The target is thiosulfate sulfurtransferase/rhodanese-like domain-containing protein 3 (isoform X1) from Rhopilema esculentum, possibly a single domain of it. The site is a mostly helical surface combining tryptophans, charged side chains and a short loop.

Target sequence: MIRAAFFILNLILVAHAGSKEEPPIGVTVEQLFELMRSEDVTLIDVREPWELSVMGKIAGSTNIQGWKLKYALSLSSGEFKKRYGISLPAKNDCNLIFHCATGGRSLKAVTLARQMGWYCSRHLLGGFKAWKEYFE

Starting design, a 76-residue minibinder: SDEQTDRLIKQFDKITKFFRRNLRQAAKMLKEIEDSDDDGDDPEARQQTKNDRLEDIRLFLRETISSFADDIEKLQ

The predicted pose of the binder on its target:
Amino acid sequence: MIRAAFFILNLILVAHAGSKEEPPIGVTVEQLFELMRSEDVTLIDVREPWELSVMGKIAGSTNIQGWKLKYALSLSSGEFKKRYGISLPAKNDCNLIFHCATGGRSLKAVTLARQMGWYCSRHLLGGFKAWKEYFE
Amino acid sequence: SDEQTDRLIKQFDKITKFFRRNLRQAAKMLKEIEDSDDDGDDPEARQQTKNDRLEDIRLFLRETISSFADDIEKLQ
């Protein structure tokens, strides 16, 4: 009884310490550019539509407002493609990548996507601001 | 010099206009949340959507404040 309780407590403490290894959560602009040149990347822009109109967008990105993302990722792959014009990535796909203006909203987005089963999804460090600075 | 002063005034104006626009957009997003009533939807899912929208607005405002502070520091 005491040994089992101690063992269970240790498992709980290890789980709460966040010691499990996860795939890297972020990509740099250079890494994203290389991925987009060499692989089939699903890049989701979680900014508000007016931000794309005013500031521009990364070519090849699809806009899904961050607050709509849970609904969007809950769709069947057929419904997702019908609504957004792109394929919903498989759950094990490491090329589902989110971005926003500077990384805050996209960190929220990738955290949600990982909770929903896209464990290898990532986000663009520094967001659209970093992308513009790299290429302009 | 007068030329340097004119340049700084224009930079301040640009930074201030960007900051004001972003605040105005955040207010519009908040109003859209307040106006988003739906009789047929699950109340708990509707509340979770509102919470997600509010968090996105909070993060957008944090970004706006950080960008403003960064721009001000570059003036010095």

Binding was never measured; every structure and effect described here comes from a model that predicts structures.

At the start, binder helix 1 rests against target E48, W50 and M55, while helix 2 runs past W67, R105 and K108. Each mutant is made from, and compared with, the best design so far, called the incumbent.

The mutant N22Q/R53K/L59Y/F60L is expected to be a much weaker binder. In the incumbent, L59 lies against target R105 and K108, and F60 against W50, E51 and R105. The mutant cannot be placed reliably, and no one change can be blamed.

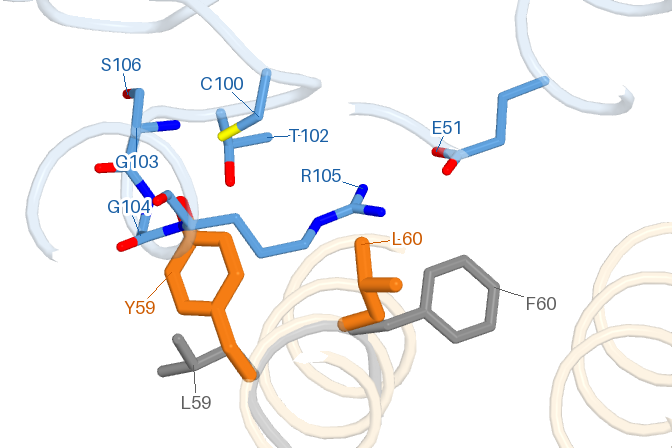
L59Y and F60L, overlaid on the earlier pose near target E51 and R105, with old side chains gray, new ones orange and target residues blue. The close-ups each come from a single predicted structure, whose polar contacts are dashed; some don't hold up in repeat predictions, and the text doesn't count them.

With R21Q, the prediction is a weaker binder. R21 grazes target V54 and M55, whereas glutamine makes no lasting contact. That small loss, accompanied by a new salt bridge from binder K74 to target E133, does not clearly explain the result.

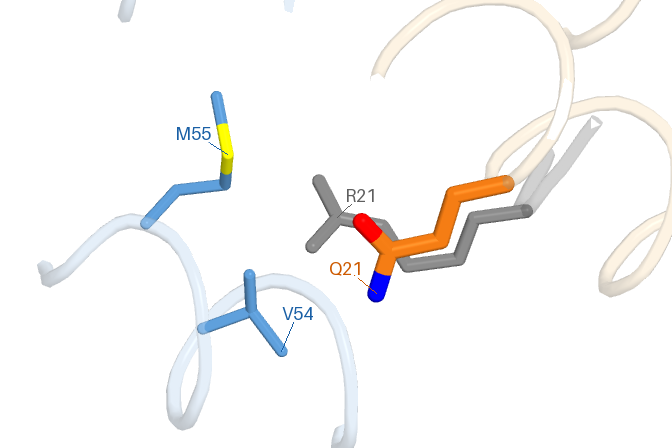
R21Q beside target V54 and M55.

Q4R/Q25K/T49I/T64A is expected to bind far more weakly. Of the replaced residues, only Q25 and T49 hold steady contacts, with target W50 and W67 respectively. The mutant has no dependable pose to reveal which change matters.

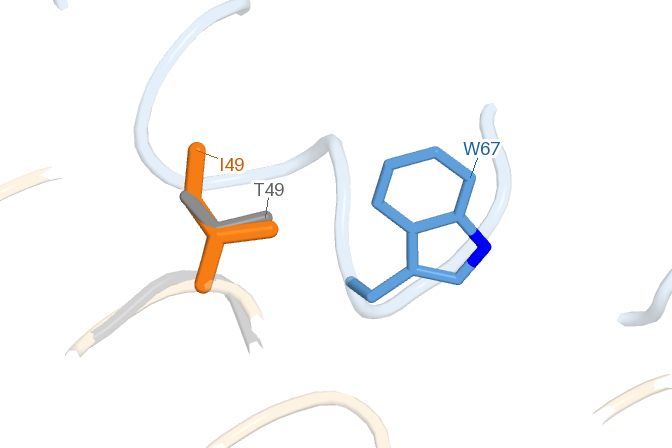
T49I, superimposed on the earlier pose near target W67.

A much weaker binder is also predicted for R21T/E55R/F60P/D70S, whose position on the target is uncertain. Proline may disrupt helix 2, and arginine puts a positive charge where E55 touched target K108, though neither change is tested alone.

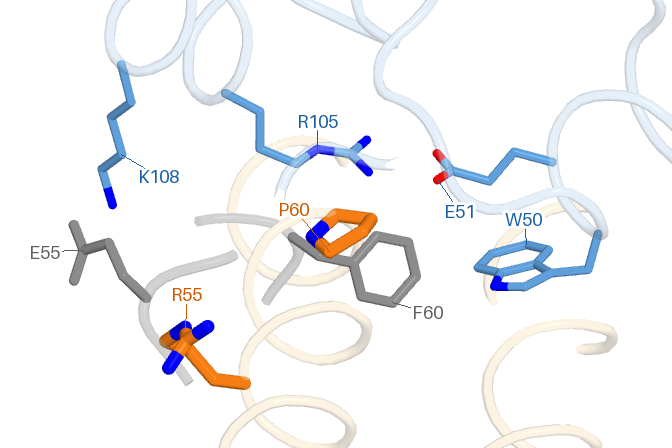
F60P and E55R with target W50, E51, R105 and K108.

L59M alone is expected to make a much weaker binder, and no reliable pose remains. Both side chains are hydrophobic, so leucine's compact, branched shape may be what suits the stems of target R105 and K108.

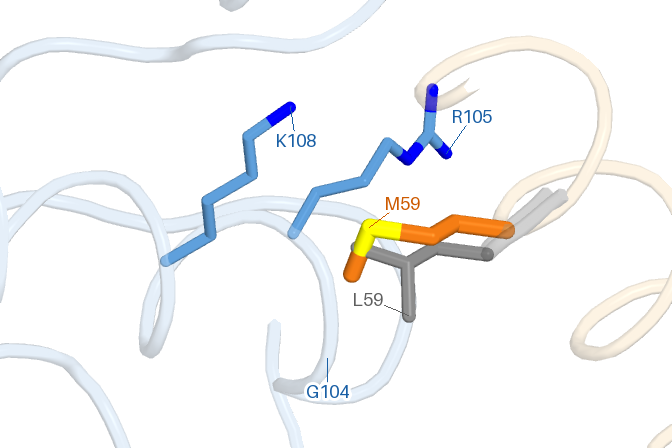
L59M near target G104, R105 and K108.

For T49M/R53Y/L59Y, predicted binding is far weaker. The changes replace T49 and R53, both against target W67, along with L59. Placement is again uncertain, consistent with a need for leucine at 59 but not proof of it.

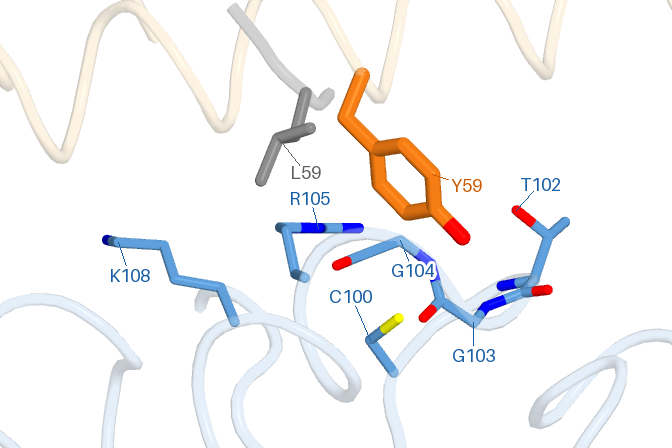
L59Y, overlaid on the earlier pose near target R105 and K108.

The D56N mutant is expected to be a stronger binder and becomes the incumbent. Aspartate touches target G66, hydrogen-bonds to the W67 backbone and forms a salt bridge with K108. Asparagine instead hydrogen-bonds to target E48 and leans on W67. A neutral amide probably suits the neighborhood of acidic E48 better, enough to outweigh losing the salt bridge and binder D52's contacts with W67 and K108.

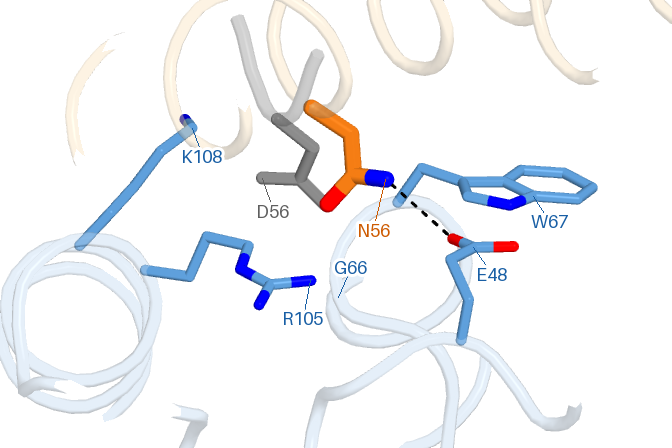
D56N among target E48, G66, W67, R105 and K108.

F60W gives what is expected to be a much weaker binder, with no trustworthy pose. Phenylalanine sits among target W50, E51 and R105, where the larger indole may not fit.

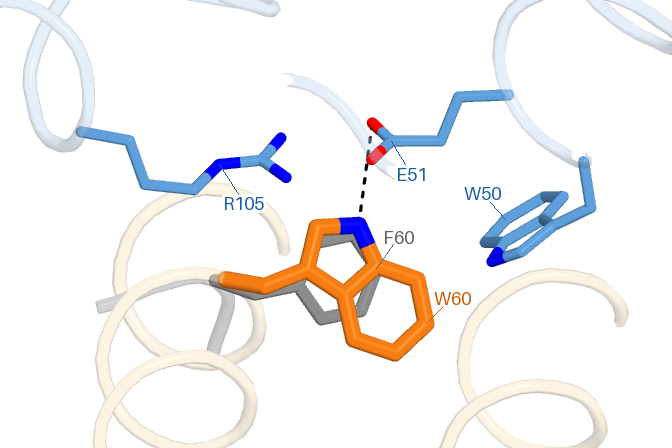
F60W with target W50, E51 and R105.

Q25N/T49M/S67T is predicted to be a weaker binder. N25 and M49 keep the contacts with target W50 and W67. However, binder S67's hydrogen bond to target K129 gives way to a glancing touch, and binder E63 loses its bond to the target G104 backbone. These polar losses may account for the decline.

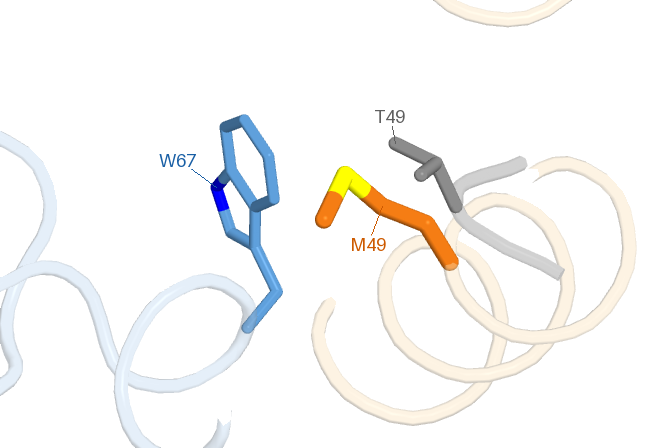
T49M beside target W67.

R53E/L59R/E63D/D70L is expected to bind much more weakly and cannot be positioned with confidence. Incumbent E63 hydrogen-bonds to the backbone of target T102, G104 and R105 and pairs with R105's charge. The shorter aspartate may not reach, while R59 would bring like charge toward R105 and K108. Their effects cannot be separated.

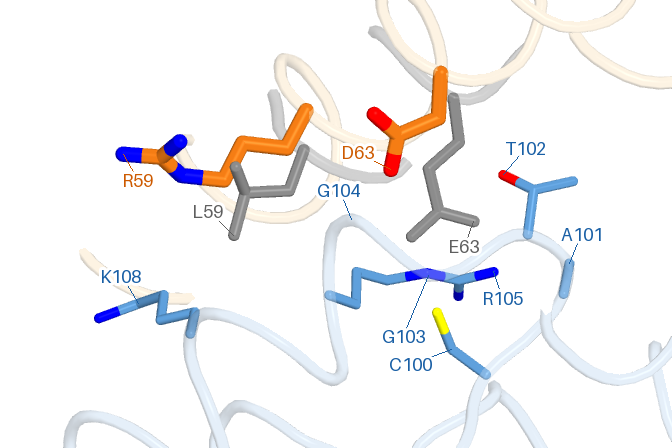
E63D and L59R, overlaid on the earlier pose near target T102, G104, R105 and K108.

A stronger binder is expected from Q4R/Q25M/Q48E/F60A, and all four changes are carried forward. Binder positions 4 and 48 stay clear of the target, M25 keeps the contact with target W50, and A60 only brushes the residues that phenylalanine pressed against. Binder A26 now reaches W50 and E63 gains a bond to the target A101 backbone, although N56 loses its bond to target E48. Less bulk at 60 may let the helices settle differently, but no mutant isolates this change.

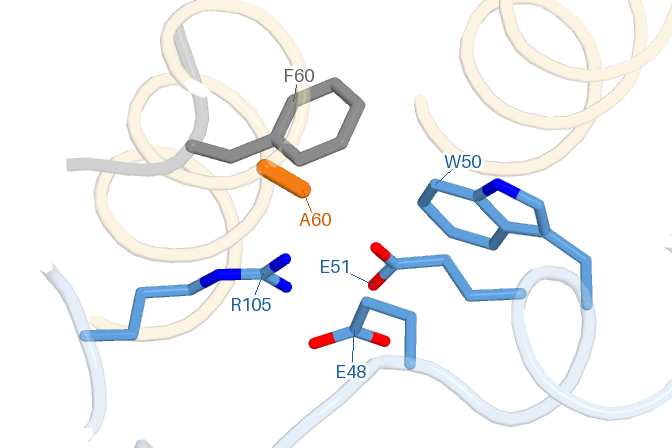
F60A with target E48, W50, E51 and R105.

F18Y is expected to be about as strong a binder as the incumbent and is not retained. Either ring rests on target M55, and the added hydroxyl finds no steady partner.

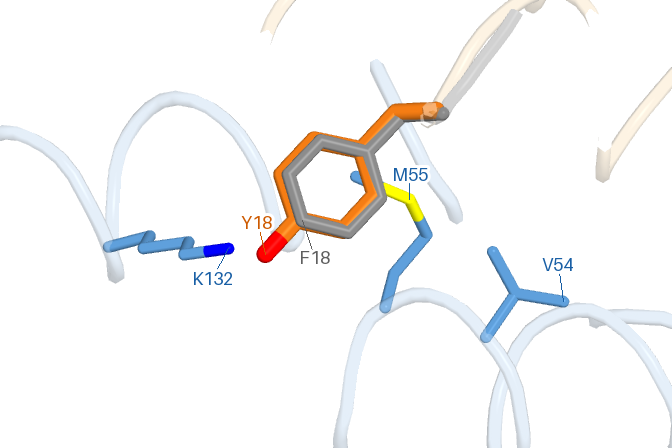
F18Y near target V54, M55 and K132.

The prediction for R21T/R53E/A60K is a far weaker binder, without a settled pose. It replaces the arginines lying against target V54 and W67 and puts a long cationic side chain near target R105. Any of these could be responsible.

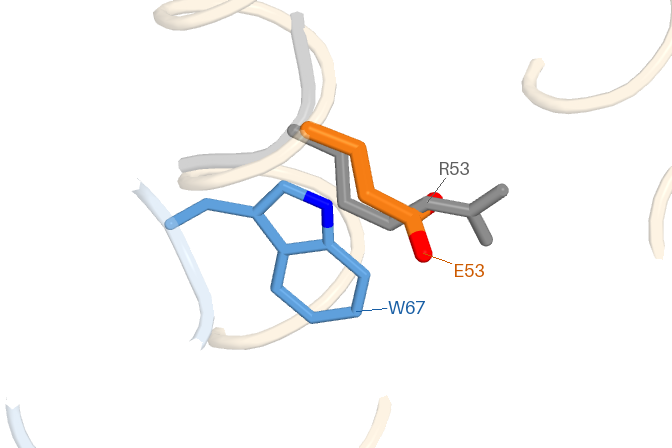
R53E, superimposed on the earlier pose beside target W67.

A26I/R53A/S67N/D70T is likewise expected to be a much weaker binder. It adds bulk against target W50, trims the side chain on W67 and removes the charge that pairs D70 with target K129. No reliable pose is available to distinguish these effects.

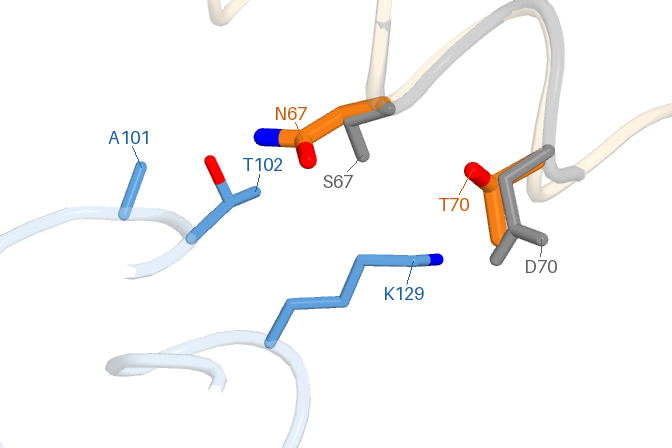
D70T and S67N, overlaid on the earlier pose near target A101, T102 and K129.

With F18E/A26L/R53E/D71P, expected binding falls sharply and the placement is unresolved. Glutamates replace the side chains against target M55 and W67, leucine may crowd W50, and proline removes D71's salt bridge to target K129 while possibly distorting helix 2.

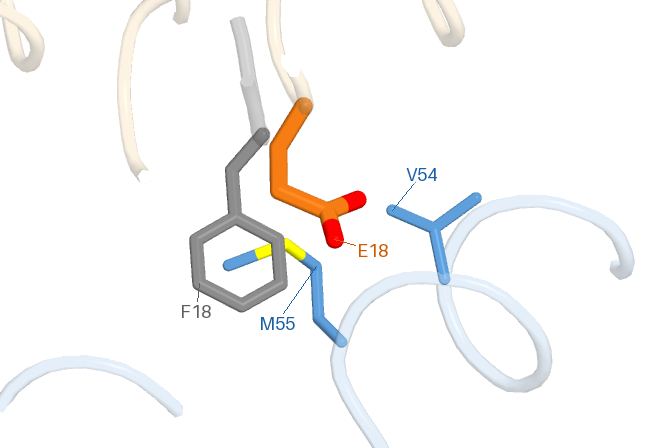
F18E, superimposed on the earlier pose near target V54 and M55.

D6A/F18L/S66E is expected to be a stronger binder and takes over as incumbent. L18 preserves the contact with target M55, suggesting that an aromatic ring is unnecessary there. Binder E66 newly skims target T102, and position 6 remains outside the interface. These modest differences leave the gain unexplained.

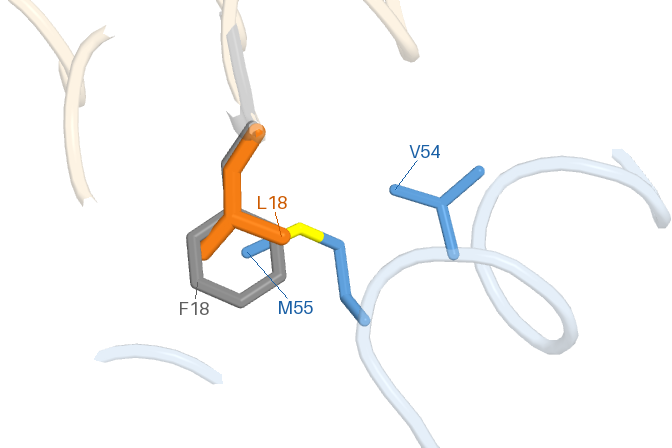
F18L beside target V54 and M55.

R21L/D38G/I57T leaves predicted binding essentially unchanged, so the incumbent stays. Leucine rests on target V54 as arginine did, and loop position 38 makes no steady contact. T57 gives up isoleucine's contacts with target E48 and W50, which are either dispensable or offset by the other changes.

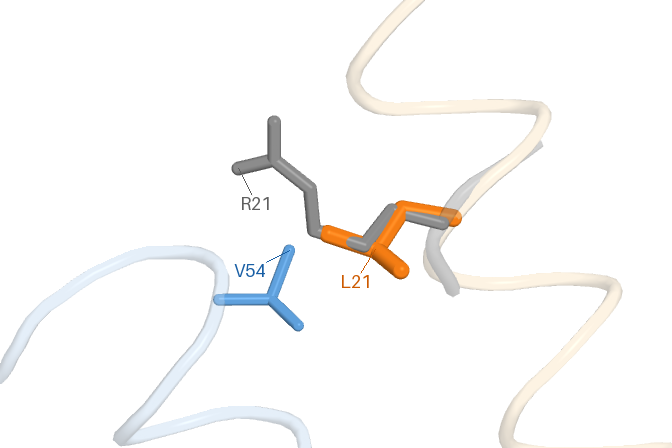
R21L beside target V54.

The I33A mutant is expected to be a weaker binder. Neither side chain holds a contact with the target, yet binder I57 loses touch with target E48. Isoleucine may support the binder's own fold and so help position the interface.

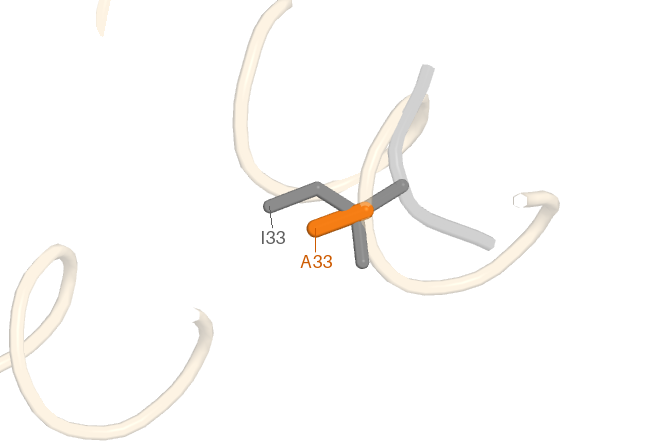
I33A, with no target residue close enough to be drawn.

The best design overall carries Q4R, D6A, F18L, Q25M, Q48E, D56N, F60A and S66E. It has a confidently modelled interface and is expected to be a much stronger binder than the starting design.

Final sequence: SDERTARLIKQFDKITKLFRRNLRMAAKMLKEIEDSDDDGDDPEARQETKNDRLENIRLALRETIESFADDIEKLQ

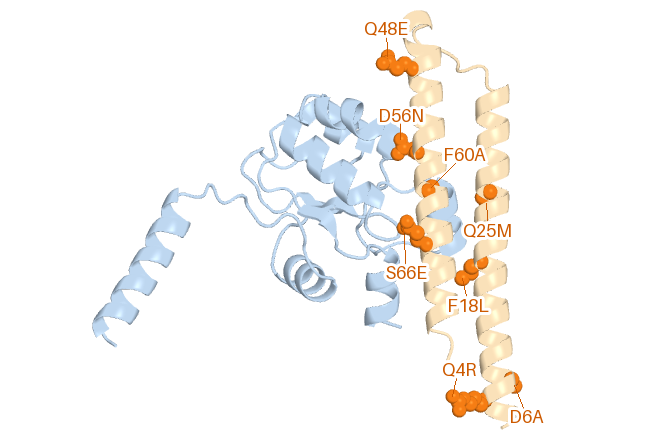
The final complex, with the target pale blue, the binder pale orange and side chains that differ from the start as orange spheres.

The predictions favor a largely nonpolar cover for target W50, supplied by binder M25, A26, M29, I57 and A60, with a hydrogen bond from N22. Target M55 accepts leucine or an aromatic ring at binder 18, and V54 a long or hydrophobic side chain at 21. Target W67 is met by T49, R53 and N56, with the neutral amide preferred over aspartate at 56. Every mutant replacing R53 fares badly, though each carries other changes.

The favored polar arrangement has glutamate at binder 63 engaging the target backbone around A101 to R105 and the charge of R105, with leucine at 59 alongside. Acidic binder residues 70 and 71 pair with target K129, and binder K74 with target E133. On single-change evidence, the predictions disfavor methionine at 59, tryptophan at 60, glutamine at 21 and alanine at 33. Combined changes also caution against proline in helix 2, bulk at 26 and added positive charge facing target R105 and K108.